The target is the DUF2188 domain-containing protein from Caulobacter, whose sequence here may be one domain of the full protein: MNKSLGERIVITVCRNEGLWAAEEAGVYFGASADKDIAKASAAKRARERMGQGHTCQIRISGEHGFAI

The starting antibody, given as its heavy and light variable domains, with each chain numbered sequentially as shown: VH: EVQLVESGGGLVQPGGSLRLSCATSGFNFDDSLMSWVRQPPGKALEWLGFIREKAVGGTTEYSASVKGRFSISRDNSQSILYLQMNTLRAEDSATYYCARQKFLINALEYWGQGTSVTVSS VL: DIVMTQSPSSLAVSAGEKVTMSCKSSQSLFSSSVGKNLLAWYQQKPGQSPKLLIYWASTRLSGVPDRFTGSGSGTDFTLTINGVQAEDLAVYYCKQNVRLITFGGGTKLELK

Co-folded model of the target and the binder:
């Protein structure tokens, strides 16, 4: 089944080793002391994946349903 | 000092189950993405799966070879990683390693010493 | 699934010689989100756990001797040891991290 039809990509923003970063499928990127930079990296990646035909969800630790 | 110590290996019959443990210390386990990797005697390394850190819900991913038979869990209060192995087969005989992914480099920097599993009738 | 193919499966060299081994992937290992090739090299000496040598295709982990050089991009990668030492007797594995994790089959280095 095509992922864009029934499954979504999850990109998670969380704090790790004193830095904020985004993560998709075990790959961390956009690391920064500034949370907003990591969030922007996640948003940019989500737009790239949506341009490829995927649906995406961004989850941010401490804001929307993750334990801190 | 970072330490990872696997235990729980042994001899088990085909179709049996076994739970491996990886006791950790010297790093923040809650924030670590953790993998299990195995190596049959004289053969290549094979990644089995990982479990994400606590803050992202501890979700798991598995290789196709073990999906549905193995499950990875973590006890964050004790800093222990687990591998539950069910429906064991002879080809599951291997040394099993736990490994910690280094966050920024996306690579497995720290490894345990391994625990041996033999599946034999 | 990304297939990782290492060659040769084994080789034997004398101390001081230059060694080159290959790792090829069925898909590009370049990650646009990281801006790097997500290819790592591991060394496993007899009776020991694997040890990370090189990440991002060409970056040596701190403490790794400069005789170890990783190179390549996309689907073709090389580990070179310039001036093999007796302590380099090991099996060398490449590993991709673009789509979960897959190890190559390994290259066994023997000293004569």
């Amino acid at each position: 089944m095509n992922k864009s039809l029934g499954e979504r990509i999850v990109i998670t923003v969380c704090r790790n080793e004193g830095l904020w970063a985004a993560e998709e499928a075990g790959v961390y990127f956009g690391a920064s002391a500034d949370k907003d930079i990591a969030k922007a990296s996640a948003a940019k990646r989500a737009r790239e994946r949506m341009g490829q035909g995927h649906t995406c969800q961004i989850r941010i630790s401490g804001e929307h349903g993750f334990a801190i | 000092e970072v330490q990872l110590v696997e235990s729980g290996g042994g001899l088990v019959q085909p179709g049996g189950s076994l739970r491996l443990s990886c006791a950790t210390s010297g790093f923040n386990f809650d924030d670590s993405l953790m993998s299990w990797v195995r190596q049959p005697p004289g053969k290549a390394l094979e990644w089995l799966g990982f479990i994400r850190e606590k803050a992202v819900g501890g979700t798991t991913e598995y290789s196709a070879s073990v999906k549905g038979r193995f499950s990875i869990s973590r006890d964050n209060s004790q800093s222990i990683l687990y591998l539950q192995m069910n429906t064991l087969r002879a080809e599951d005989s291997a040394t099993y390693y736990c490994a910690r992914q280094k966050f920024l480099i996306n690579a497995l920097e720290y490894w345990g010493q391994g625990t041996s599993v033999t599946v034999s009738s | 699934d990304i297939v990782m193919t290492q060659s040769p499966s084994s080789l034997a060299v004398s101390a001081g010689e230059k060694v080159t081994m290959s790792c090829k992937s069925s898909q590009s290992l370049f990650s646009s989100s990281v801006g790097k090739n997500l290819l790592a090299w591991y060394q496993q000496k007899p009776g020991q756990s694997p040890k990370l040598l090189i990440y991002w295709a060409s970056t040596r982990l701190s403490g790794v001797p400069d005789r170890f050089t990783g190179s390549g991009s996309g689907t073709d990668f090389t580990l070179t040891i310039n001036g093999v030492q007796a302590e380099d007797l090991a099996v060398y594995y490449c590993k991709q991290n673009v789509r979960l994790i897959t190890f190559g089959g390994g290259t066994k280095l023997e000293l004569k």

Every structure and every effect on binding described below was computed by a prediction model; none was measured in a laboratory.

The first variant carried two heavy-chain changes, A55V and F103L. Ala55, in the second heavy-chain binding loop (CDR-H2), had only grazed the target's Ser61, Phe66 and Ala67. Phe103, in the third loop (CDR-H3), lay against the target's Asn16, Glu17, Leu19, Ala21 and Tyr28. The sequence containing A55V and F103L was predicted to bind the target more loosely than the starting antibody, so neither change was kept. Val55 still made only marginal contact, now with Cys14 and Ser61. Leu103 kept Asn16 and Tyr28 and gained a backbone hydrogen bond to Glu17, but no longer reached Leu19 or Ala21, and heavy Asn106 lost its packing on Val27. The smaller, non-aromatic leucine probably filled the site less well, although the pairing leaves the share of each change open.

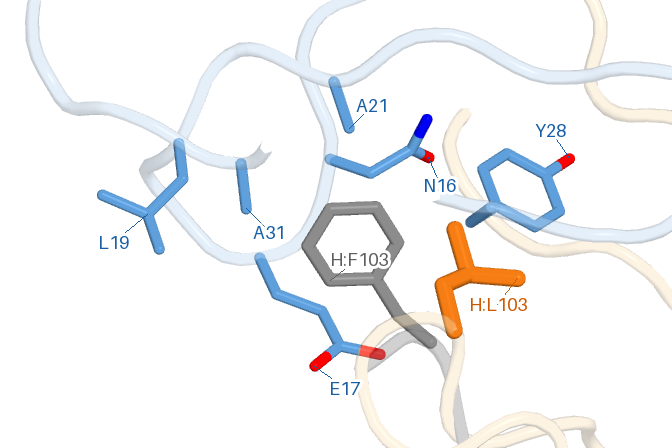
Heavy-chain F103L, with the old side chain in gray, the new one in orange and the target's Asn16, Glu17, Leu19, Ala21, Tyr28 and Ala31 in blue. Here and below, any dashes link polar atoms that lie close in one sampled model; only those that persist from model to model count as bonds in the text.

Next came heavy-chain D31E, in the first loop (CDR-H1). Asp31 had held the target's Asn16 through a hydrogen bond from its own backbone. With D31E on the binder, predicted binding was flat against the incumbent, and the starting antibody remained the reference. Glu31 kept that backbone bond, rested its side chain on Asn16 and added a side-chain hydrogen bond to the backbone of Glu17. Glutamate has the same charge as aspartate but is longer, which probably explains the extra reach. The added contacts brought no predicted gain here.

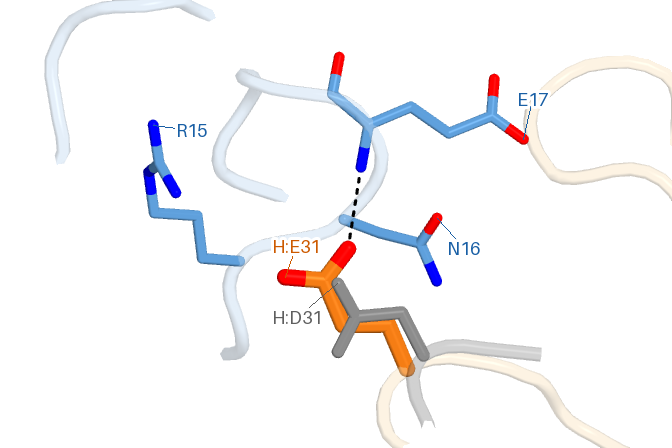
Heavy-chain D31E beside the target's Arg15, Asn16 and Glu17.

The following variant changed the light chain: R99Q, in its third loop (CDR-L3). Arg99 had no steady contact with the target. Predicted binding after R99Q was stronger, and the change was carried forward into a new incumbent. Gln99 made no steady contact either. The only gain recorded was elsewhere, where heavy Leu104 now packed on the target's Ala31. The change removed a positive charge, but the contacts do not show why that should have helped, so the result is best left unexplained.

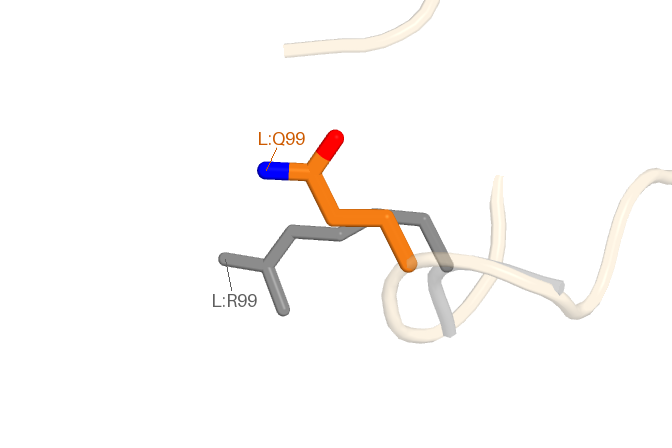
Light-chain R99Q, with no target residue close enough to be drawn.

Heavy-chain F103I then tested position 103 by itself. In the incumbent, Phe103 still covered Asn16, Glu17, Leu19, Ala21 and Tyr28. The sequence containing F103I was predicted to bind the target more loosely, and phenylalanine was retained. Ile103 kept only Asn16 and Tyr28. Nearby, heavy Leu104 exchanged Ala31 for Leu19, while heavy Asn106 lost Val27 and light Leu100 lost Ala25. Isoleucine is just as greasy as leucine but lacks the broad aromatic ring, so the likely lesson is that being hydrophobic was not enough at this position.

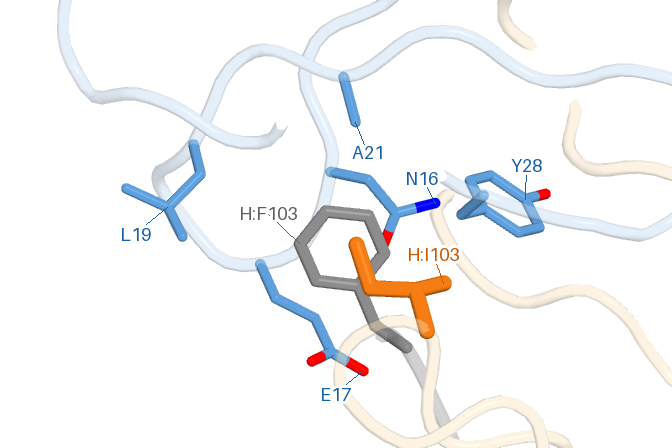
Heavy-chain F103I among the target's Asn16, Glu17, Leu19, Ala21 and Tyr28.

Two CDR-H3 changes were then combined, R100Y and F103L. Arg100 had formed a salt bridge with the target's Glu17, and Phe103 had its usual five partners. With R100Y and F103L on the binder, predicted binding was down against the incumbent, and both changes were dropped. Tyr100 still held Glu17, but by a hydrogen bond, and Leu103 touched Asn16, Glu17 and Tyr28 without Leu19 or Ala21. Tyrosine carries no positive charge to pair with an acidic residue, which may have contributed alongside the smaller side chain at 103. The two effects cannot be separated.

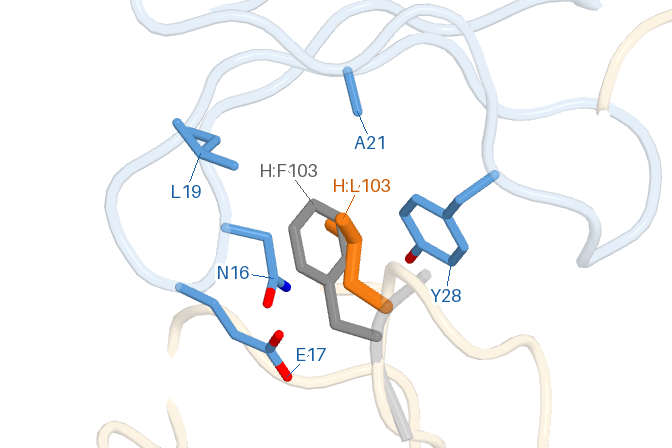
Heavy-chain F103L, from the variant that also carried R100Y, with the target's Asn16, Glu17, Leu19, Ala21 and Tyr28.

Another pair followed on the heavy chain, L33A and F103Q. Leu33, in CDR-H1, had packed on the target's Gly26 and Tyr28, close to the patch covered by Phe103. Predicted binding after L33A and F103Q was far weaker, and the incumbent stood. Ala33 made no steady contact, and Gln103 kept only Asn16 and Tyr28. The damage spread: heavy Phe50 lost Ala25, heavy Gln101 lost its hydrogen bond to the backbone of Gly26, and heavy Asn106 lost Val27, while heavy Leu104 gained only Asn16. Together the changes removed a good deal of hydrophobic surface, a plausible cause of so large a drop, though neither can be blamed alone.

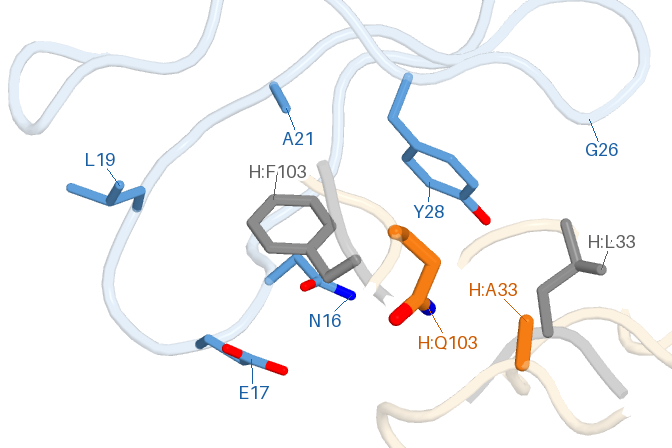
Heavy-chain F103Q and L33A with the target's Asn16, Glu17, Leu19, Ala21, Gly26 and Tyr28.

The next variant joined heavy-chain N106Y to light-chain S33I. Asn106, in CDR-H3, had packed on the target's Val27 and hydrogen-bonded to the backbone of Tyr28. Ser33, in the first light-chain loop (CDR-L1), had packed on Phe29. The sequence containing N106Y and S33I was predicted to bind the target much more loosely, and both original residues stayed. The model could not place either new side chain with confidence, so there are no reliable new contacts to read. Both replacements are bulkier than the residues they displaced, and crowding is one possible reason, but the model gives no way to confirm it or to divide the loss.

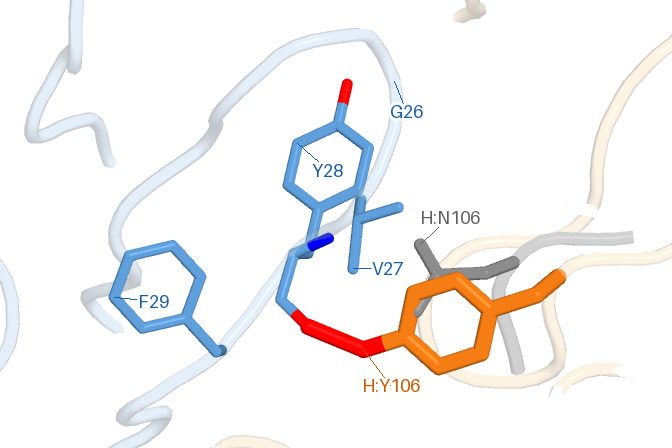
Heavy-chain N106Y near the target's Gly26, Val27, Tyr28 and Phe29.

Heavy-chain F50T came next, in CDR-H2, where Phe50 had packed on the target's Ala25 and Gly26. With F50T on the binder, predicted binding was down against the incumbent, and Phe50 remained. Thr50 had no steady contact. Heavy Arg52 shifted its packing from Glu23 to Ala25, heavy Glu53 came near Glu23, which carries the same negative charge, heavy Val56 lost Cys14, and heavy Phe103 gained Cys14 but lost Glu17. Threonine is much smaller than phenylalanine and was probably too short to maintain the contact.

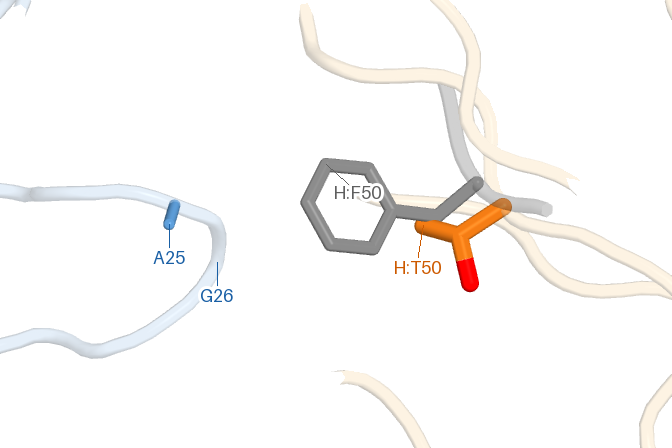
Heavy-chain F50T beside the target's Ala25 and Gly26.

Heavy-chain D31E was then tried again, this time on the incumbent carrying light-chain R99Q. Asp31 had again offered only its backbone hydrogen bond to Asn16. Predicted binding after D31E was stronger this time, and the change joined R99Q in the new incumbent. Glu31 made the same contacts as in its first appearance: the backbone bond, packing on Asn16 and a side-chain hydrogen bond to the backbone of Glu17. What differed was nearby, where heavy Glu53 gained a hydrogen bond to Asn16 and heavy Val56 packed on Glu23. Those additions may account for the better result, but since the same change had been neutral before, its benefit seems to depend on context.

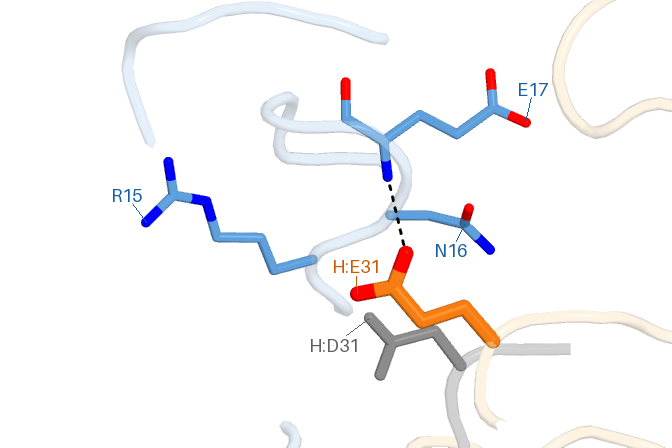
Heavy-chain D31E, on the background carrying light-chain R99Q, with the target's Arg15, Asn16 and Glu17.

Heavy-chain V56A trimmed a CDR-H2 residue that had packed on the target's Thr12, Cys14 and Glu23. The sequence containing V56A was predicted to bind the target with about the same tightness, and valine was kept. Ala56 only brushed Thr12 and Cys14, but its neighbor, heavy Ala55, now packed on Cys14. That substitution may have offset the loss of a small hydrophobic side chain.

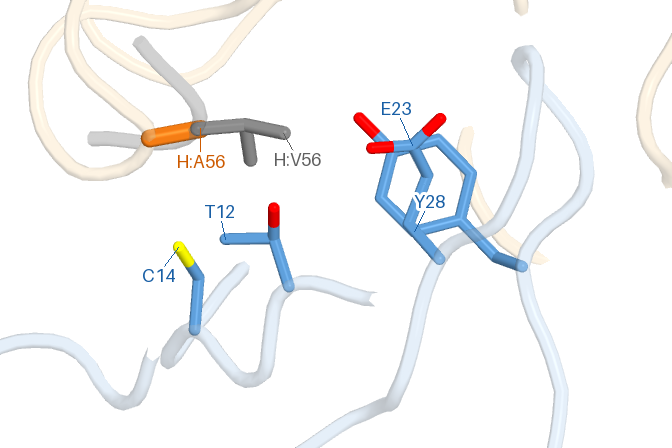
Heavy-chain V56A with the target's Thr12, Cys14, Glu23 and Tyr28.

Heavy-chain E31L returned to the CDR-H1 position where Glu31 had the backbone bond to Asn16, packing on Asn16 and the side-chain bond to the backbone of Glu17. With E31L on the binder, predicted binding was about flat against the incumbent, which kept its glutamate. Leu31 retained only the backbone bond, and heavy Phe103 lost Leu19. Leucine's side chain cannot hydrogen-bond, so that loss was expected; its small effect suggests that the side-chain contacts at 31 counted for little.

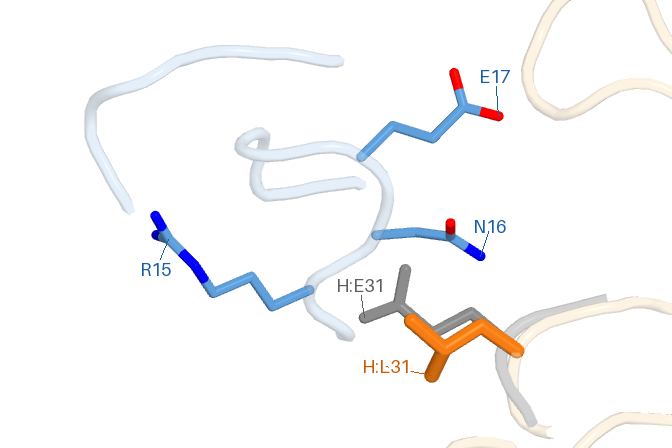
Heavy-chain E31L near the target's Arg15, Asn16 and Glu17.

The next variant paired heavy-chain E109A, in CDR-H3, with light-chain S31D, in CDR-L1. Neither Glu109 nor Ser31 had touched the target steadily. Predicted binding after E109A and S31D was about the same, and neither change was adopted. Ala109 remained out of contact, whereas Asp31 formed a salt bridge with the target's Arg45, as opposite charges readily do. Against that, heavy Glu53 lost its hydrogen bond to Asn16 and its packing on Tyr28, and heavy Val56 lost Glu23. Gains and losses may have balanced.

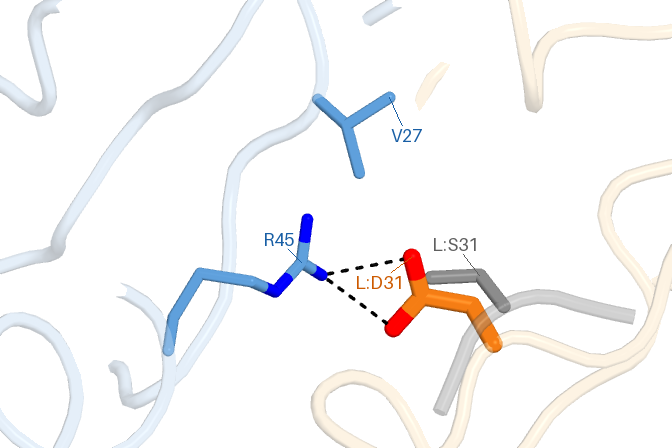
Light-chain S31D with the target's Val27 and Arg45.

Light-chain S32D altered the adjacent CDR-L1 residue, Ser32, which had hydrogen-bonded to the target's Glu48. The sequence containing S32D was predicted to bind the target more loosely, and serine stayed. Asp32 had no steady contact. On the heavy chain, Glu53 lost both Asn16 and Tyr28, and Ala55 lost a backbone hydrogen bond to Ser61. Aspartate and Glu48 are both negatively charged, so repulsion is the likely reason.

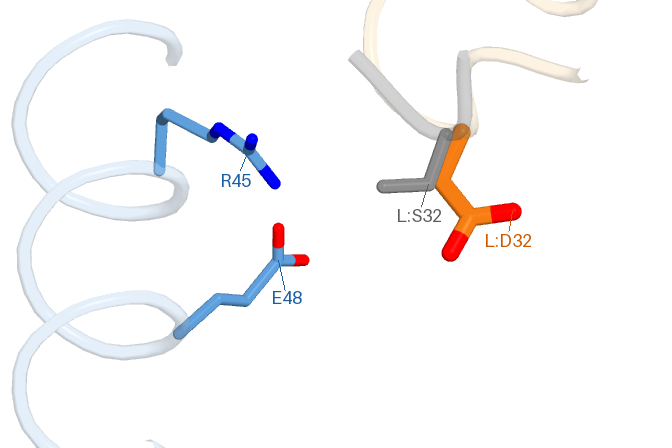
Light-chain S32D near the target's Arg45 and Glu48.

Heavy-chain F50Y was then combined with light-chain S31D. Phe50 had packed on Ala25 and Gly26, while Ser31 had no steady contact. With F50Y and S31D on the binder, predicted binding was up against the incumbent, and both changes were carried forward. Tyr50 kept Gly26 and hydrogen-bonded to the backbone of Ala25. Asp31 again paired with Arg45, and light Ser33 gained packing and a hydrogen bond to the same arginine, although heavy Leu33 lost Tyr28. The added polar and charged contacts probably helped, but no variant shows how much came from each change.

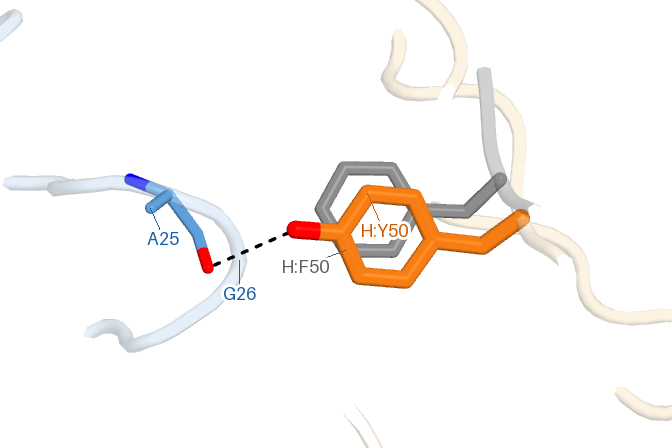
Heavy-chain F50Y, from the variant that also carried light-chain S31D, beside the target's Ala25 and Gly26.

Heavy-chain E31I revisited Glu31, whose contacts with Asn16 and the backbone of Glu17 were unchanged in the new incumbent. Predicted binding after E31I was about the same, and glutamate stayed. Ile31 kept the backbone bond and the packing on Asn16 but lost the link to Glu17, and heavy Glu53 no longer packed on Tyr28. As with leucine, a nonpolar side chain could not replace the hydrogen bond, yet the loss appeared to matter little.

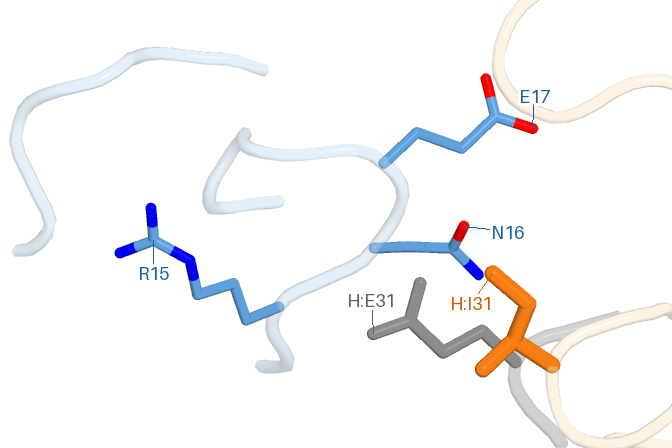
Heavy-chain E31I with the target's Arg15, Asn16 and Glu17.

Light-chain V98T addressed a CDR-L3 residue at the rim, where Val98 had only skimmed the target's Asn2 and Val27. The sequence containing V98T was predicted to bind the target about as tightly as before, and valine was retained. Thr98 made equally faint contact with Met1 and Val27. The two side chains are similar in size, and there was little contact to disturb.

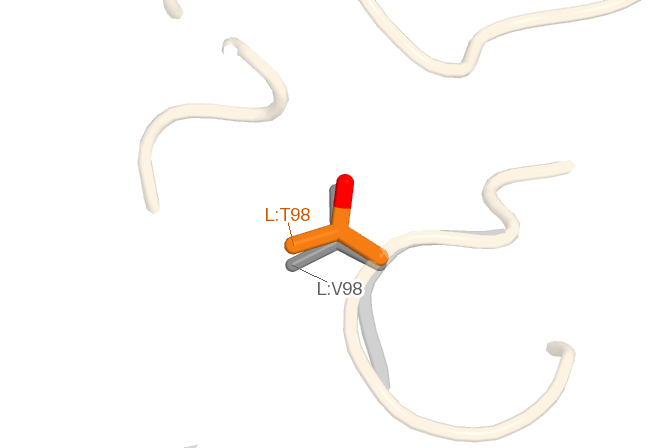
Light-chain V98T, with no target residue close enough to be drawn.

Heavy-chain Y50Q tested whether position 50 needed its ring. Tyr50 had hydrogen-bonded to the backbone of Ala25 and packed on Gly26. With Y50Q on the binder, predicted binding was about flat against the incumbent, so tyrosine remained. Gln50 lost Gly26 but kept the hydrogen bond to the backbone of Ala25, which may be why so little changed.

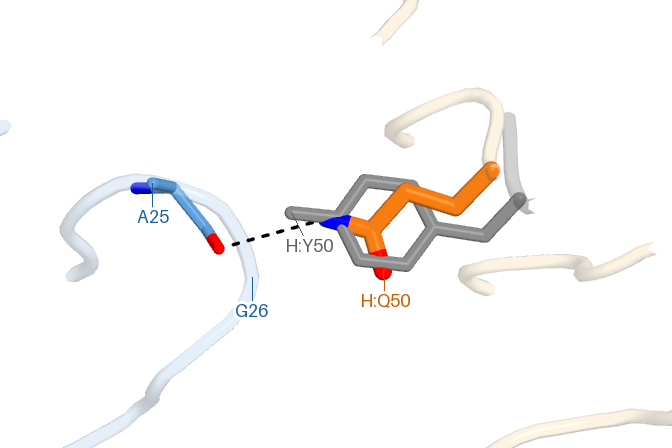
Heavy-chain Y50Q beside the target's Ala25 and Gly26.

The overall best design was therefore the incumbent carrying heavy-chain D31E and F50Y with light-chain R99Q and S31D, predicted to bind far more strongly than the starting antibody: VH: EVQLVESGGGLVQPGGSLRLSCATSGFNFDESLMSWVRQPPGKALEWLGYIREKAVGGTTEYSASVKGRFSISRDNSQSILYLQMNTLRAEDSATYYCARQKFLINALEYWGQGTSVTVSS VL: DIVMTQSPSSLAVSAGEKVTMSCKSSQSLFDSSVGKNLLAWYQQKPGQSPKLLIYWASTRLSGVPDRFTGSGSGTDFTLTINGVQAEDLAVYYCKQNVQLITFGGGTKLELK

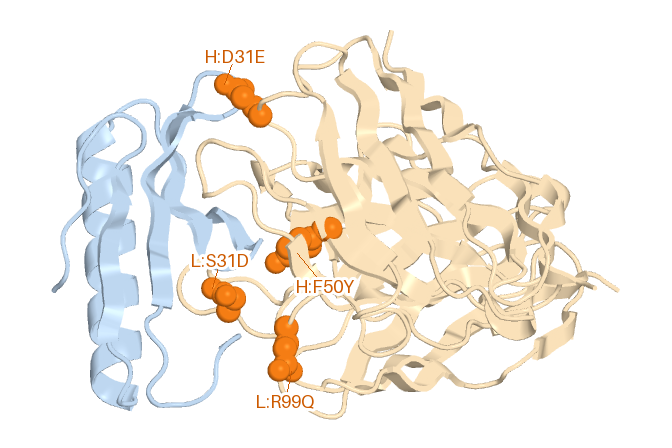
The whole final complex, with the target in pale blue, the binder in pale orange and the side chains that differ from the start as orange spheres.

Taken together, the predictions favor a binder that covers the target's hydrophobic patch around Leu19, Ala21 and Tyr28 with an aromatic side chain at heavy 103. Every replacement tried there, leucine, isoleucine or glutamine, accompanied weaker predicted binding, and isoleucine did so alone. At heavy 50 they favor a side chain long enough to reach Ala25 and Gly26: tyrosine and glutamine scored alike, while threonine fell short. Heavy 31 is forgiving, since glutamate, leucine and isoleucine came out about level, and all kept the backbone bond to Asn16. Heavy 56 and light 98 also tolerated their single substitutions.

Charge needs matching residue by residue. The target's Glu17 and Glu23 face heavy Arg100, Lys102 and Arg52, and those basic residues look worth keeping, although only Arg100 was varied, and then alongside another change. An acid at light 31 can pair with Arg45, a promising contact whose own contribution was never isolated. One position along, at light 32, an acid faces Glu48 and is best avoided; serine suits that spot better. Glutamine is favored over arginine at light 99, for reasons the contacts do not reveal. Finally, the predictions advise against shrinking heavy Leu33 while also replacing Phe103, and against enlarging heavy Asn106 and light Ser33 together, with the caution that none of those paired losses can be assigned to a single residue.